The target was heat shock protein 15 from Alphaproteobacteria, and its site comprised a set of β-strands, neighbouring loops and a helical stretch near the C-terminus. Every structure and binding effect described here was predicted by computation, not measured.

Target sequence: MEAASAIRLDKWLFFARFFKTRSLAAKVVTDGGIRVNGQRVSKPSASVRVGDTLTFTQGHNVRVVMVRAPGERRGPASEAQALYEDRSPPPAPRDQTAPRAEPGGRPTKKARRVLDRDAGWHEAD

Starting nanobody sequence: QLQLVESGGGLVQAGGSMRLSCAASRNIRYYDVGWHRQAPGKQRELVAKIEDTVPDYADSVKGRFTISRDNTKNTVYLQMNSLKVEDTAVYYCAAKYPFSTGAYWGQGTQVTVSS

Here is the predicted structure of the unmutated complex.
């Protein structure tokens, strides 16, 4: 296994075609939208290596990918797909069962904090 | 797909302690993990979670419950101390990828705290 397979995070995301421009990839990283091996990364220049797992949002979809190669360029889609193993969860089903709004008064500050804390914890299909 | 199986529930006296375990069917190192509970007639509520290595707790359990995980055993734990009757509930383990809008859930384990 070649140990010199590191690449900048923003560059790799661009080569793998997750974002249309390197600047957009860098912005997503700076905005805190990427975890590398479970830890948030805010530096677009952070090193990414073969075997690293990246978690991020692409539009509304969660992507989970394991880096297979650093890549040499932004090539066609088939070349880009070879740079990673896709482990993304299936897209969440539409939540048609969400409670309809019922009149109930305003949430308290405590209830508001509970709602914010619980966001994102729904059943996967 | 990820499977989660809770264990360690049962009957315990108020003031006692209990430790719940949640075994995962695959490596959960990069997942956010949590425990939820549902008492009879109530909505399911988040009890504890670990996101980005930082634990967080519902106000009702702070200082009494501790969430942890052992990635070498693919297991999530909930240590519950100073148990109260109102802690009686079915406790569910949950795991999700970071930023995901959905989670994988276990079947639950009953915890009953008697006075």
């Amino acid at each position: 296994m070649e140990a010199a397979s590191a690449i900048r995070l923003d560059k790799w995301l661009f080569f793998a075609r997750f974002f249309k421009t390197r600047s957009l990839a860098a912005k997503v990283v700076t905005d805190g939208g990427i975890r590398v091996n479970g830890q948030r990364v805010s530096k677009p220049s952070a090193s990414v290596r073969v075997g690293d797992t990246l978690t991020f949002t692409q539009g509304h979809n969660v992507r989970v990918v394991m880096v297979r190669a650093p890549g040499e360029r932004r090539g066609p889609a088939s070349e880009a797909q070879a740079l990673y193993e896709d482990r993304s969860p299936p897209p969440a089903p539409r939540d048609q069962t969400a409670p309809r709004a019922e009149p109930g008064g305003r949430p308290t500050k405590k209830a508001r904090r509970v709602l914010d804390r619980d966001a994102g914890w729904h059943e996967a299909d | 797909q990820l499977q989660l199986v809770e264990s360690g529930g049962g009957l315990v006296q108020a003031g006692g302690s209990m430790r719940l375990s949640c075994a995962a069917s695959r490596n959960i190192r990069y997942y956010d993990v949590g425990w939820h509970r549902q008492a009879p007639g109530k909505q399911r509520e988040l009890v504890a979670k670990i996101e980005d290595t930082v634990p967080d707790y519902a106000d009702s359990v702070k200082g009494r419950f501790t969430i942890s995980r052992d990635n070498t055993k693919n297991t999530v734990y909930l240590q519950m101390n100073s148990l109260k009757v109102e802690d009686t509930a079915v406790y569910y383990c949950a795991a999700k990828y970071p930023f995901s809008t959905g989670a994988y859930w276990g079947q639950g384990t009953q915890v009953t705290v008697s006075s």

Numbering runs sequentially along each chain rather than following an antibody scheme. At the outset, the binder's CDR1 placed Tyr30 against target Asn37 and Thr53, while its Asp32 formed a salt bridge with target Arg35. CDR3 laid Tyr97, Pro98 and Phe99 across the strands, and several framework and loop residues gathered around target Trp121 in the helix. Each mutant was made from, and compared with, the best design so far, called the incumbent.

The first mutant, p.Asp52Gln, was expected to be a weaker binder. Asp52, in CDR2, had only skimmed target Arg35, Gly38, Gln39 and Arg40, and the mutant could not be placed reliably. A longer, uncharged side chain may have fitted poorly beside these arginines. The starting design remained the incumbent.

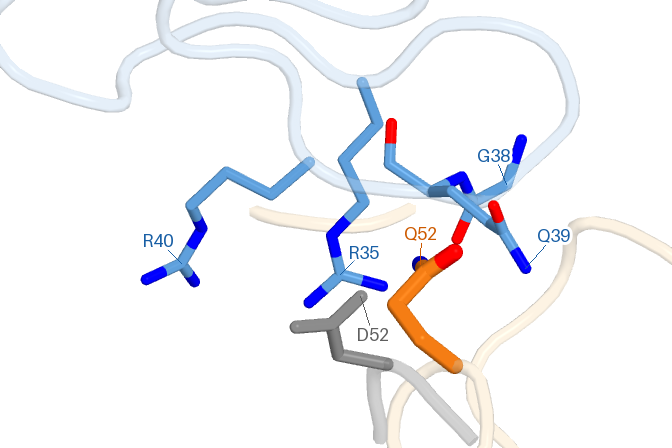
The p.Asp52Gln mutant laid onto the earlier pose near target Arg35 and Arg40, with the old side chain gray, the new one orange and target residues blue. Throughout, dashed lines are the polar contacts of just the one model drawn; the discussion ignores those that don't recur across predictions.

With p.Phe99Trp in CDR3, the prediction was a stronger binder. Phenylalanine had rested on target Gly33, Arg35 and Phe56; tryptophan kept these partners and added Ile34, Thr55 and Thr57. The broader indole probably covered the strands more fully. Although binder Lys49 lost its contact with target Arg117, the mutant became the incumbent.

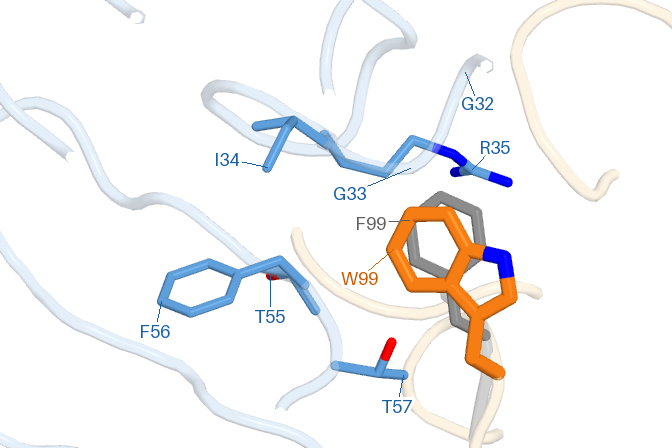
The p.Phe99Trp change beside target Gly32 to Arg35 and Thr55 to Thr57.

The CDR1 change p.Tyr30Leu was expected to give a far stronger binder. Leucine lay against target Asn37 and Thr53, just as tyrosine had, so the contacts did not explain the size of the gain. A compact aliphatic group may simply have settled more easily there. Leu30 was carried forward with Trp99.

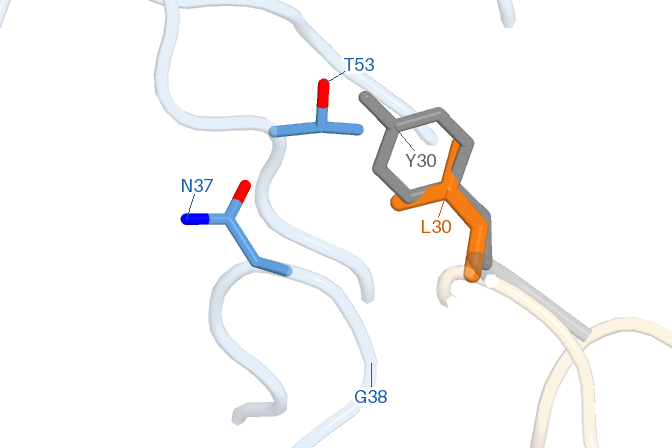
The p.Tyr30Leu change with target Asn37, Gly38 and Thr53.

A stronger binder was predicted for p.Gly34Tyr + p.Ser100Gln. In CDR1, Gly34 had grazed target Trp121, whereas Tyr34 grazed Ala119. In CDR3, residue 100 stayed lightly against target Val62 and exchanged Gly120 for Pro89. The pose shifted: target Trp121 left binder His36, Ala94 and Lys96 for binder Leu46 and Lys49, and binder Asp52 closed on target Gln39. The benefit may have come from this reseating, but neither change could be credited alone. Both entered the incumbent.

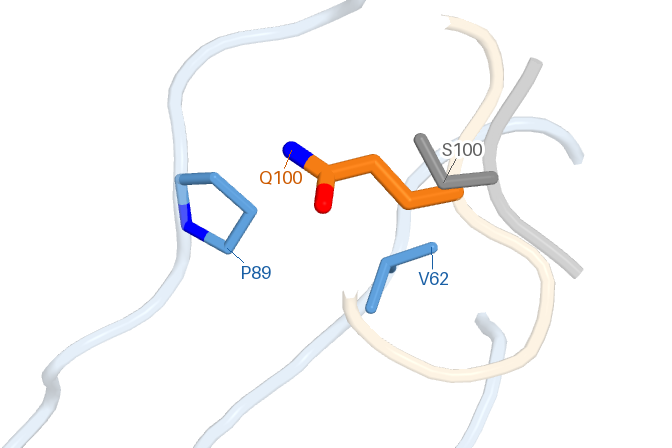
The p.Ser100Gln change near target Val62 and Pro89, with the old binder laid onto the new pose.

Reversing a CDR1 charge with p.Arg29Glu left predicted binding about the same. Arginine had leaned on target Asn37, while glutamate only brushed Asn37 and Gly38. The pose moved, and binder Trp105 parted from target Pro99. A positive charge at binder position 29 therefore seemed dispensable, and the incumbent stood.

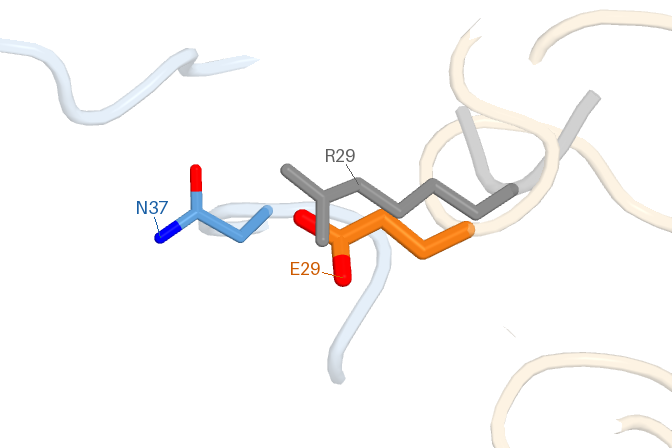
The p.Arg29Glu change beside target Asn37.

The p.Thr101Ser mutant was expected to bind about as well as the incumbent and was not retained. Losing a methyl group preserved this CDR3 residue's faint contact with target Ala92 and added another with target Glu102. In the shifted pose, binder Leu46, Lys49 and Asp56 all came away from target Trp121, which suggested that their packing there contributed little.

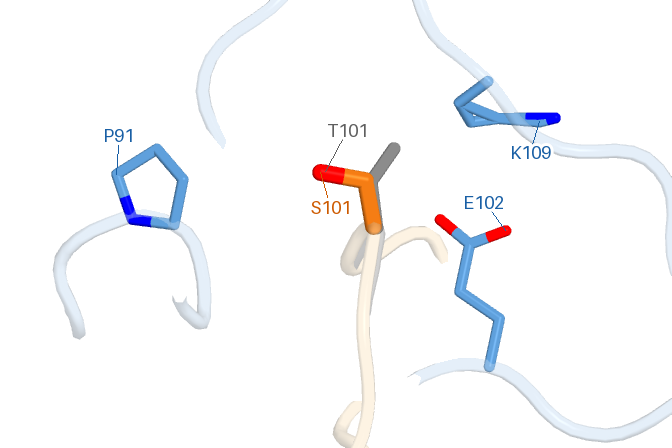
The p.Thr101Ser change near target Pro91, Glu102 and Lys109, with the old binder laid onto the new pose.

For p.Thr101Ser + p.Gly102Leu, the expectation was a weaker binder. Binder Ser101 still skimmed target Ala92, neither glycine nor leucine at position 102 held a steady contact, and binder Trp105 lost target Pro99. Because the serine alone had been neutral, leucine was the likelier cause, perhaps through its bulk constraining the CDR3 loop.

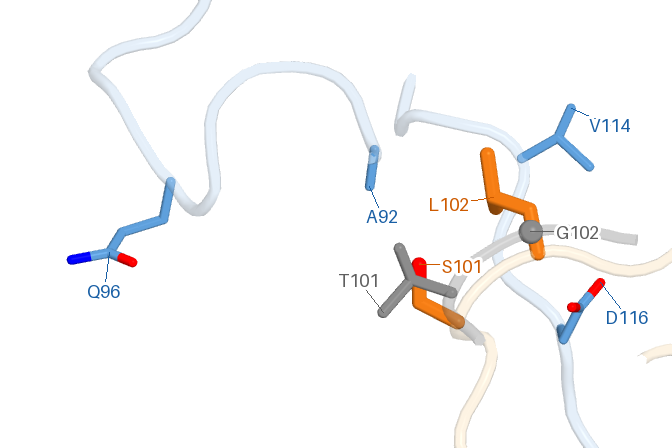
The p.Thr101Ser + p.Gly102Leu changes with target Ala92, Gln96, Val114 and Asp116.

In CDR2, p.Val54Thr made no appreciable difference to expected binding. Valine had scarcely reached target Arg40, whereas the similarly shaped but polar threonine formed a hydrogen bond with it as the pose adjusted. Such a bond may only repay the cost of displacing water from both partners. The change was not kept.

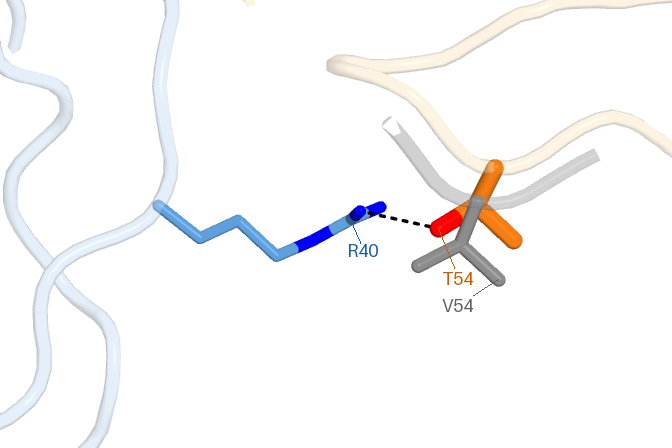
The p.Val54Thr change beside target Arg40.

The p.Trp99Arg mutant was expected to be a far weaker binder. Tryptophan had spanned target Gly33 to Arg35 and Thr55 to Thr57; with arginine, no dependable pose emerged. Replacing a broad, rigid ring system with a flexible cation probably removed much of the packing and brought a like charge close to target Arg35.

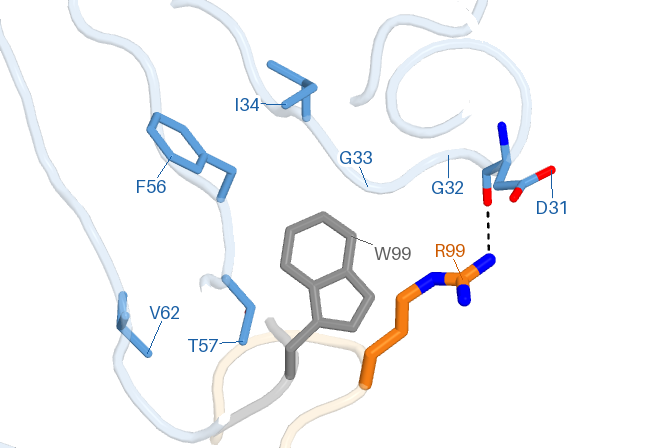
The p.Trp99Arg change with target Asp31 to Ile34, Phe56, Thr57 and Val62.

Predicted binding held level with p.Gly102Ser, and the incumbent was retained. Like glycine, serine found no steady partner. The pose shifted, bringing binder Gln100 more firmly onto target Pro89 and taking binder Trp105 off target Pro99. This CDR3 position appeared to accept a small side chain more readily than leucine.

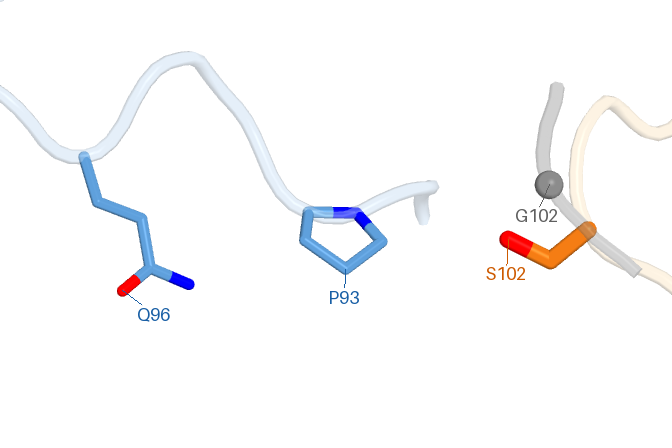
The p.Gly102Ser change near target Pro93 and Gln96.

Combining p.Arg29Glu + p.Val54Thr gave a binder expected to be neither stronger nor weaker. Each change behaved as it had alone: binder Glu29 lightly met target Asn37 and Gly38, and binder Thr54 hydrogen-bonded to target Arg40. The pose moved and binder Trp105 again left target Pro99. Two neutral changes had not added up to a gain.

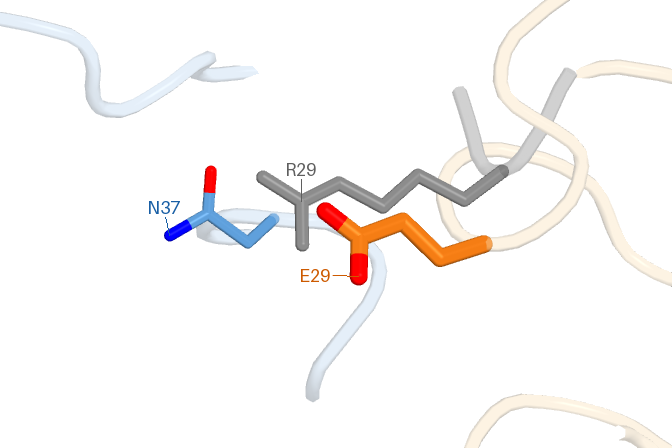
The p.Arg29Glu change of the double mutant, beside target Asn37.

The change p.Arg29Val was predicted to weaken binding. In a shifted pose, the binder's packing against target Asn37 dwindled to a glancing contact with Asn37 and Gly38. Glutamate had done the same without penalty, so the contacts did not account for the difference. Possibly a short, β-branched hydrophobic residue suited this part of CDR1 less than a long polar one.

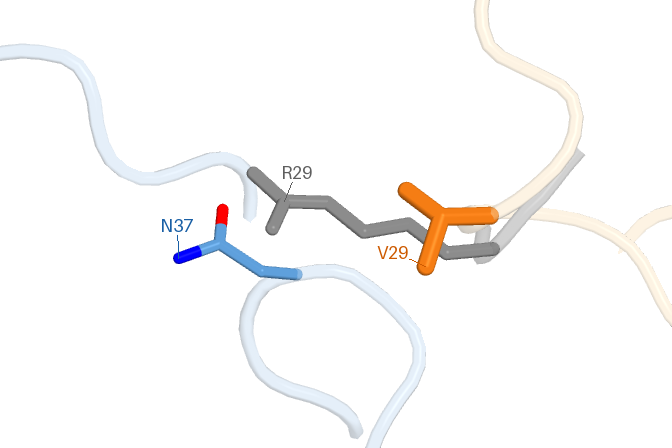
The p.Arg29Val change beside target Asn37.

With p.Asp52Gly, expected binding was about unchanged. In the incumbent, binder Asp52 lay against target Gln39 and Arg40, making both a salt bridge with Arg40 and a hydrogen bond to its backbone. Glycine merely brushed target Arg35, Gly38 and Gln39, the pose shifted, and binder Trp105 lost target Pro99. The salt bridge thus appeared dispensable, perhaps because glycine let the loop relax in compensation. Asp52 stayed.

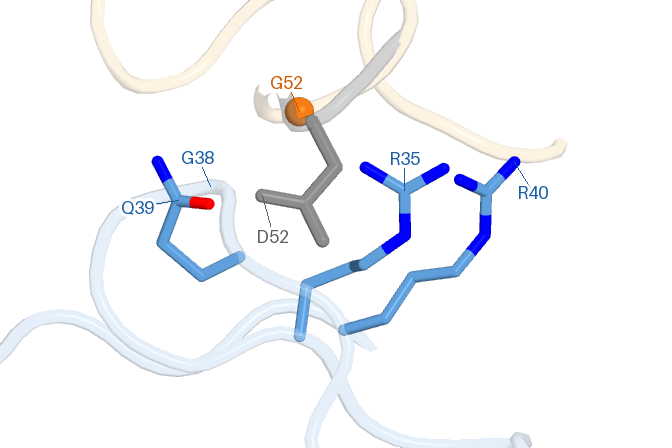
The p.Asp52Gly change with target Arg35, Gly38, Gln39 and Arg40.

The pair p.Val54Thr + p.Thr101Ser was expected to match the incumbent and was not adopted. The pose shifted, binder Thr54 again made its hydrogen bond to target Arg40, and binder Ser101 kept a faint contact with target Ala92. Both positions seemed peripheral enough to absorb conservative changes.

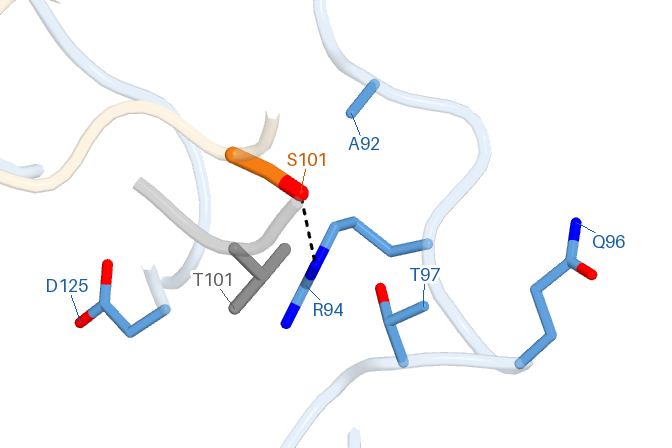
The p.Thr101Ser change near target Ala92, Arg94, Gln96, Thr97 and Asp125.

For p.Arg29Asp + p.Trp99Phe, the prediction was a much weaker binder. In the altered pose, binder Asp29 had lost target Asn37 and only grazed Gly38, while binder Phe99 touched the same strand residues as tryptophan had. The smaller ring may have covered them less completely, consistent with tryptophan's earlier advantage, but the shares of the two changes could not be separated.

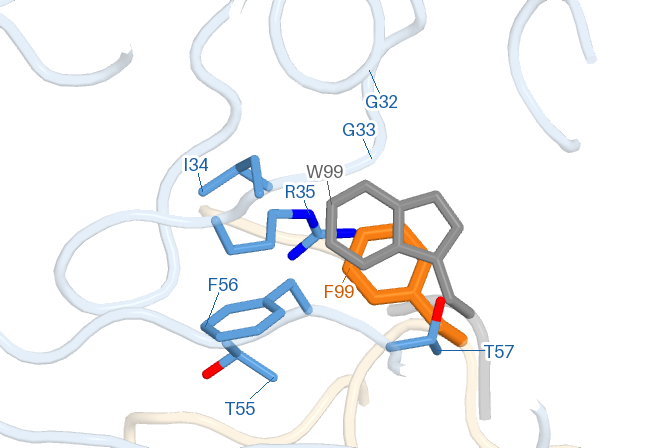
The p.Trp99Phe change beside target Gly32 to Arg35 and Thr55 to Thr57.

The CDR2 change p.Asp56Trp left expected binding much as it was. Aspartate had rested on target Trp121 and hydrogen-bonded to His122, whereas tryptophan found no lasting contact. As the pose moved, binder Leu46 and Lys49 also left target Trp121, and binder Trp105 left target Pro99. The change was not kept, but its neutrality again suggested that the helix contributed little.

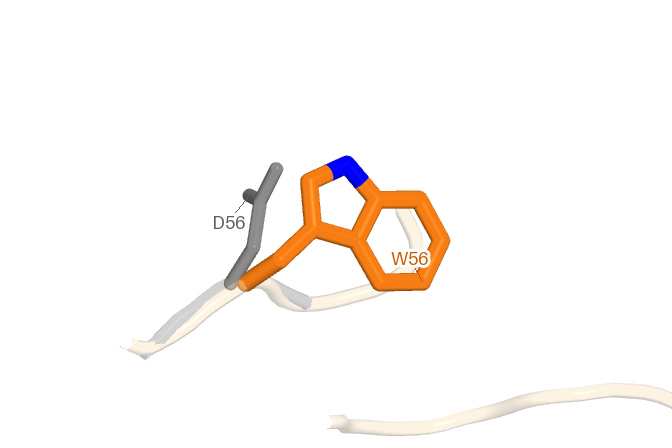
The p.Asp56Trp change, with the old binder laid onto the new pose and no target residue near enough to draw.

The p.Asp52Met + p.Thr53Glu mutant was expected to bind far more weakly. Binder Met52 lay against target Arg35 and Arg40 without aspartate's salt bridge or hydrogen bond. Binder residue 53, previously unengaged, now pressed on target Gln39 and hydrogen-bonded to it, while the shifted pose separated binder Trp105 from target Pro99. A long nonpolar side chain between arginines was a plausible liability, although neither change was tested alone.

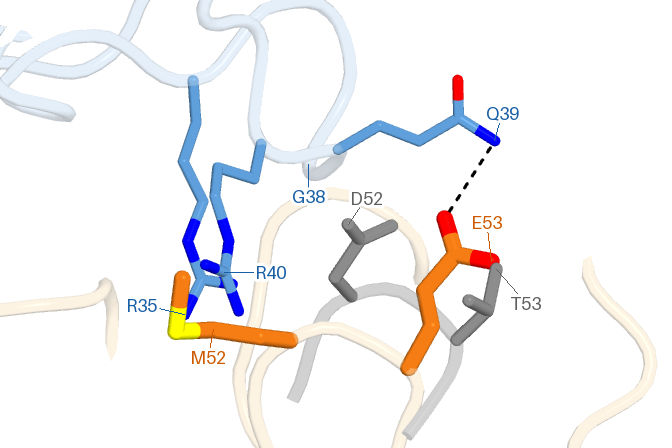
The p.Asp52Met + p.Thr53Glu changes with target Arg35, Gly38, Gln39 and Arg40.

Introducing p.Asp52Arg + p.Gly102Lys gave a far weaker predicted binder, with no trustworthy pose. Arginine replaced the binder's acidic partner for target Arg40 and probably brought both crowding and repulsion. Binder Gly102 had made no steady contact, but lysine there may have disturbed CDR3, so the loss could not be assigned to one change.

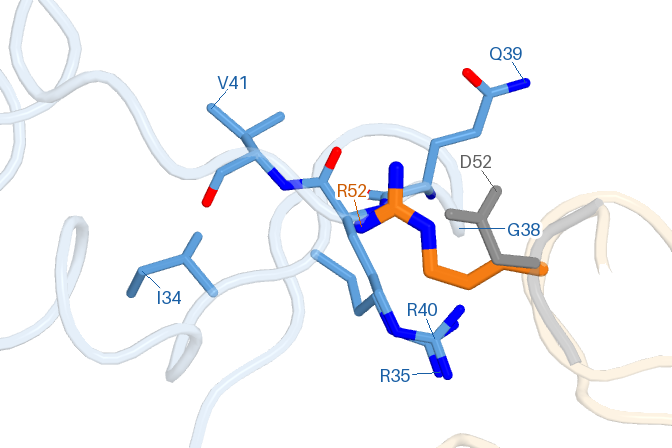
The p.Asp52Arg change laid onto the earlier pose, near target Ile34, Arg35 and Gly38 to Val41.

The p.Val54Lys + p.Pro98Gln mutant was expected to be a much weaker binder and could not be positioned with confidence. Binder Val54 had skimmed target Arg40, and binder Pro98 had sat against target Arg35. Lysine may have been repelled by Arg40, and losing proline may have loosened the loop that presented Trp99; either or both could have been responsible.

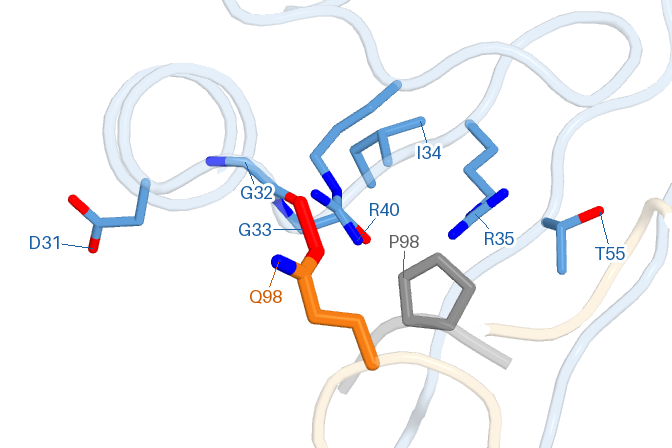
The p.Pro98Gln change with target Asp31 to Arg35, Arg40 and Thr55.

The best design overall therefore carried p.Tyr30Leu + p.Gly34Tyr + p.Phe99Trp + p.Ser100Gln. It was expected to be a far stronger binder than the starting nanobody, and its interface was modelled with confidence.

Final sequence: QLQLVESGGGLVQAGGSMRLSCAASRNIRLYDVYWHRQAPGKQRELVAKIEDTVPDYADSVKGRFTISRDNTKNTVYLQMNSLKVEDTAVYYCAAKYPWQTGAYWGQGTQVTVSS

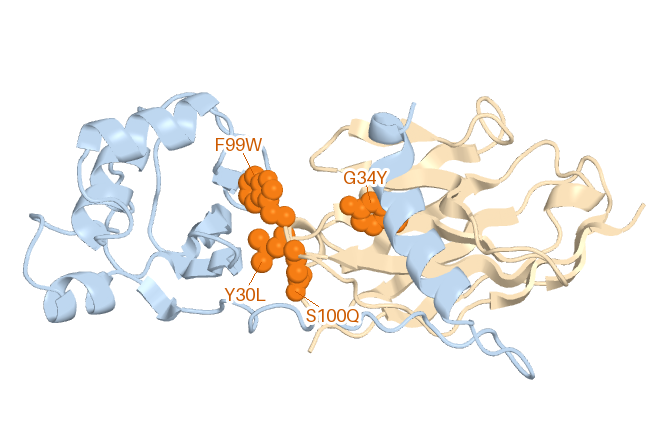
The whole final complex, with the target pale blue, the binder pale orange and side chains that differ from the start as orange spheres.

Taken together, the predictions favored a binder centred on the target's strands. They preferred a broad aromatic, tryptophan, at binder position 99, covering target Gly33 to Arg35 and Thr55 to Thr57, and leucine over tyrosine at position 30, against target Asn37 and Thr53. Binder Tyr34 and Gln100 were favored as a pair. Around these, binder Asp32 and Pro98 engaged target Arg35, and binder Tyr97 lay on target Val64 and Pro89, although their individual contributions were not isolated. Contacts with target Trp121 and Pro99 could be lost at little predicted cost, and an added hydrogen bond to target Arg40 brought no clear gain.

Elsewhere on the binder, the predictions favored aspartate or glycine at position 52, a long charged side chain of either sign at 29, and glycine or serine at 102. They weighed against arginine at 99, valine at 29 and longer side chains at 52 and, on the less direct evidence of paired changes, against bulk at 102, loss of Pro98 and new positive charge facing target Arg35 and Arg40.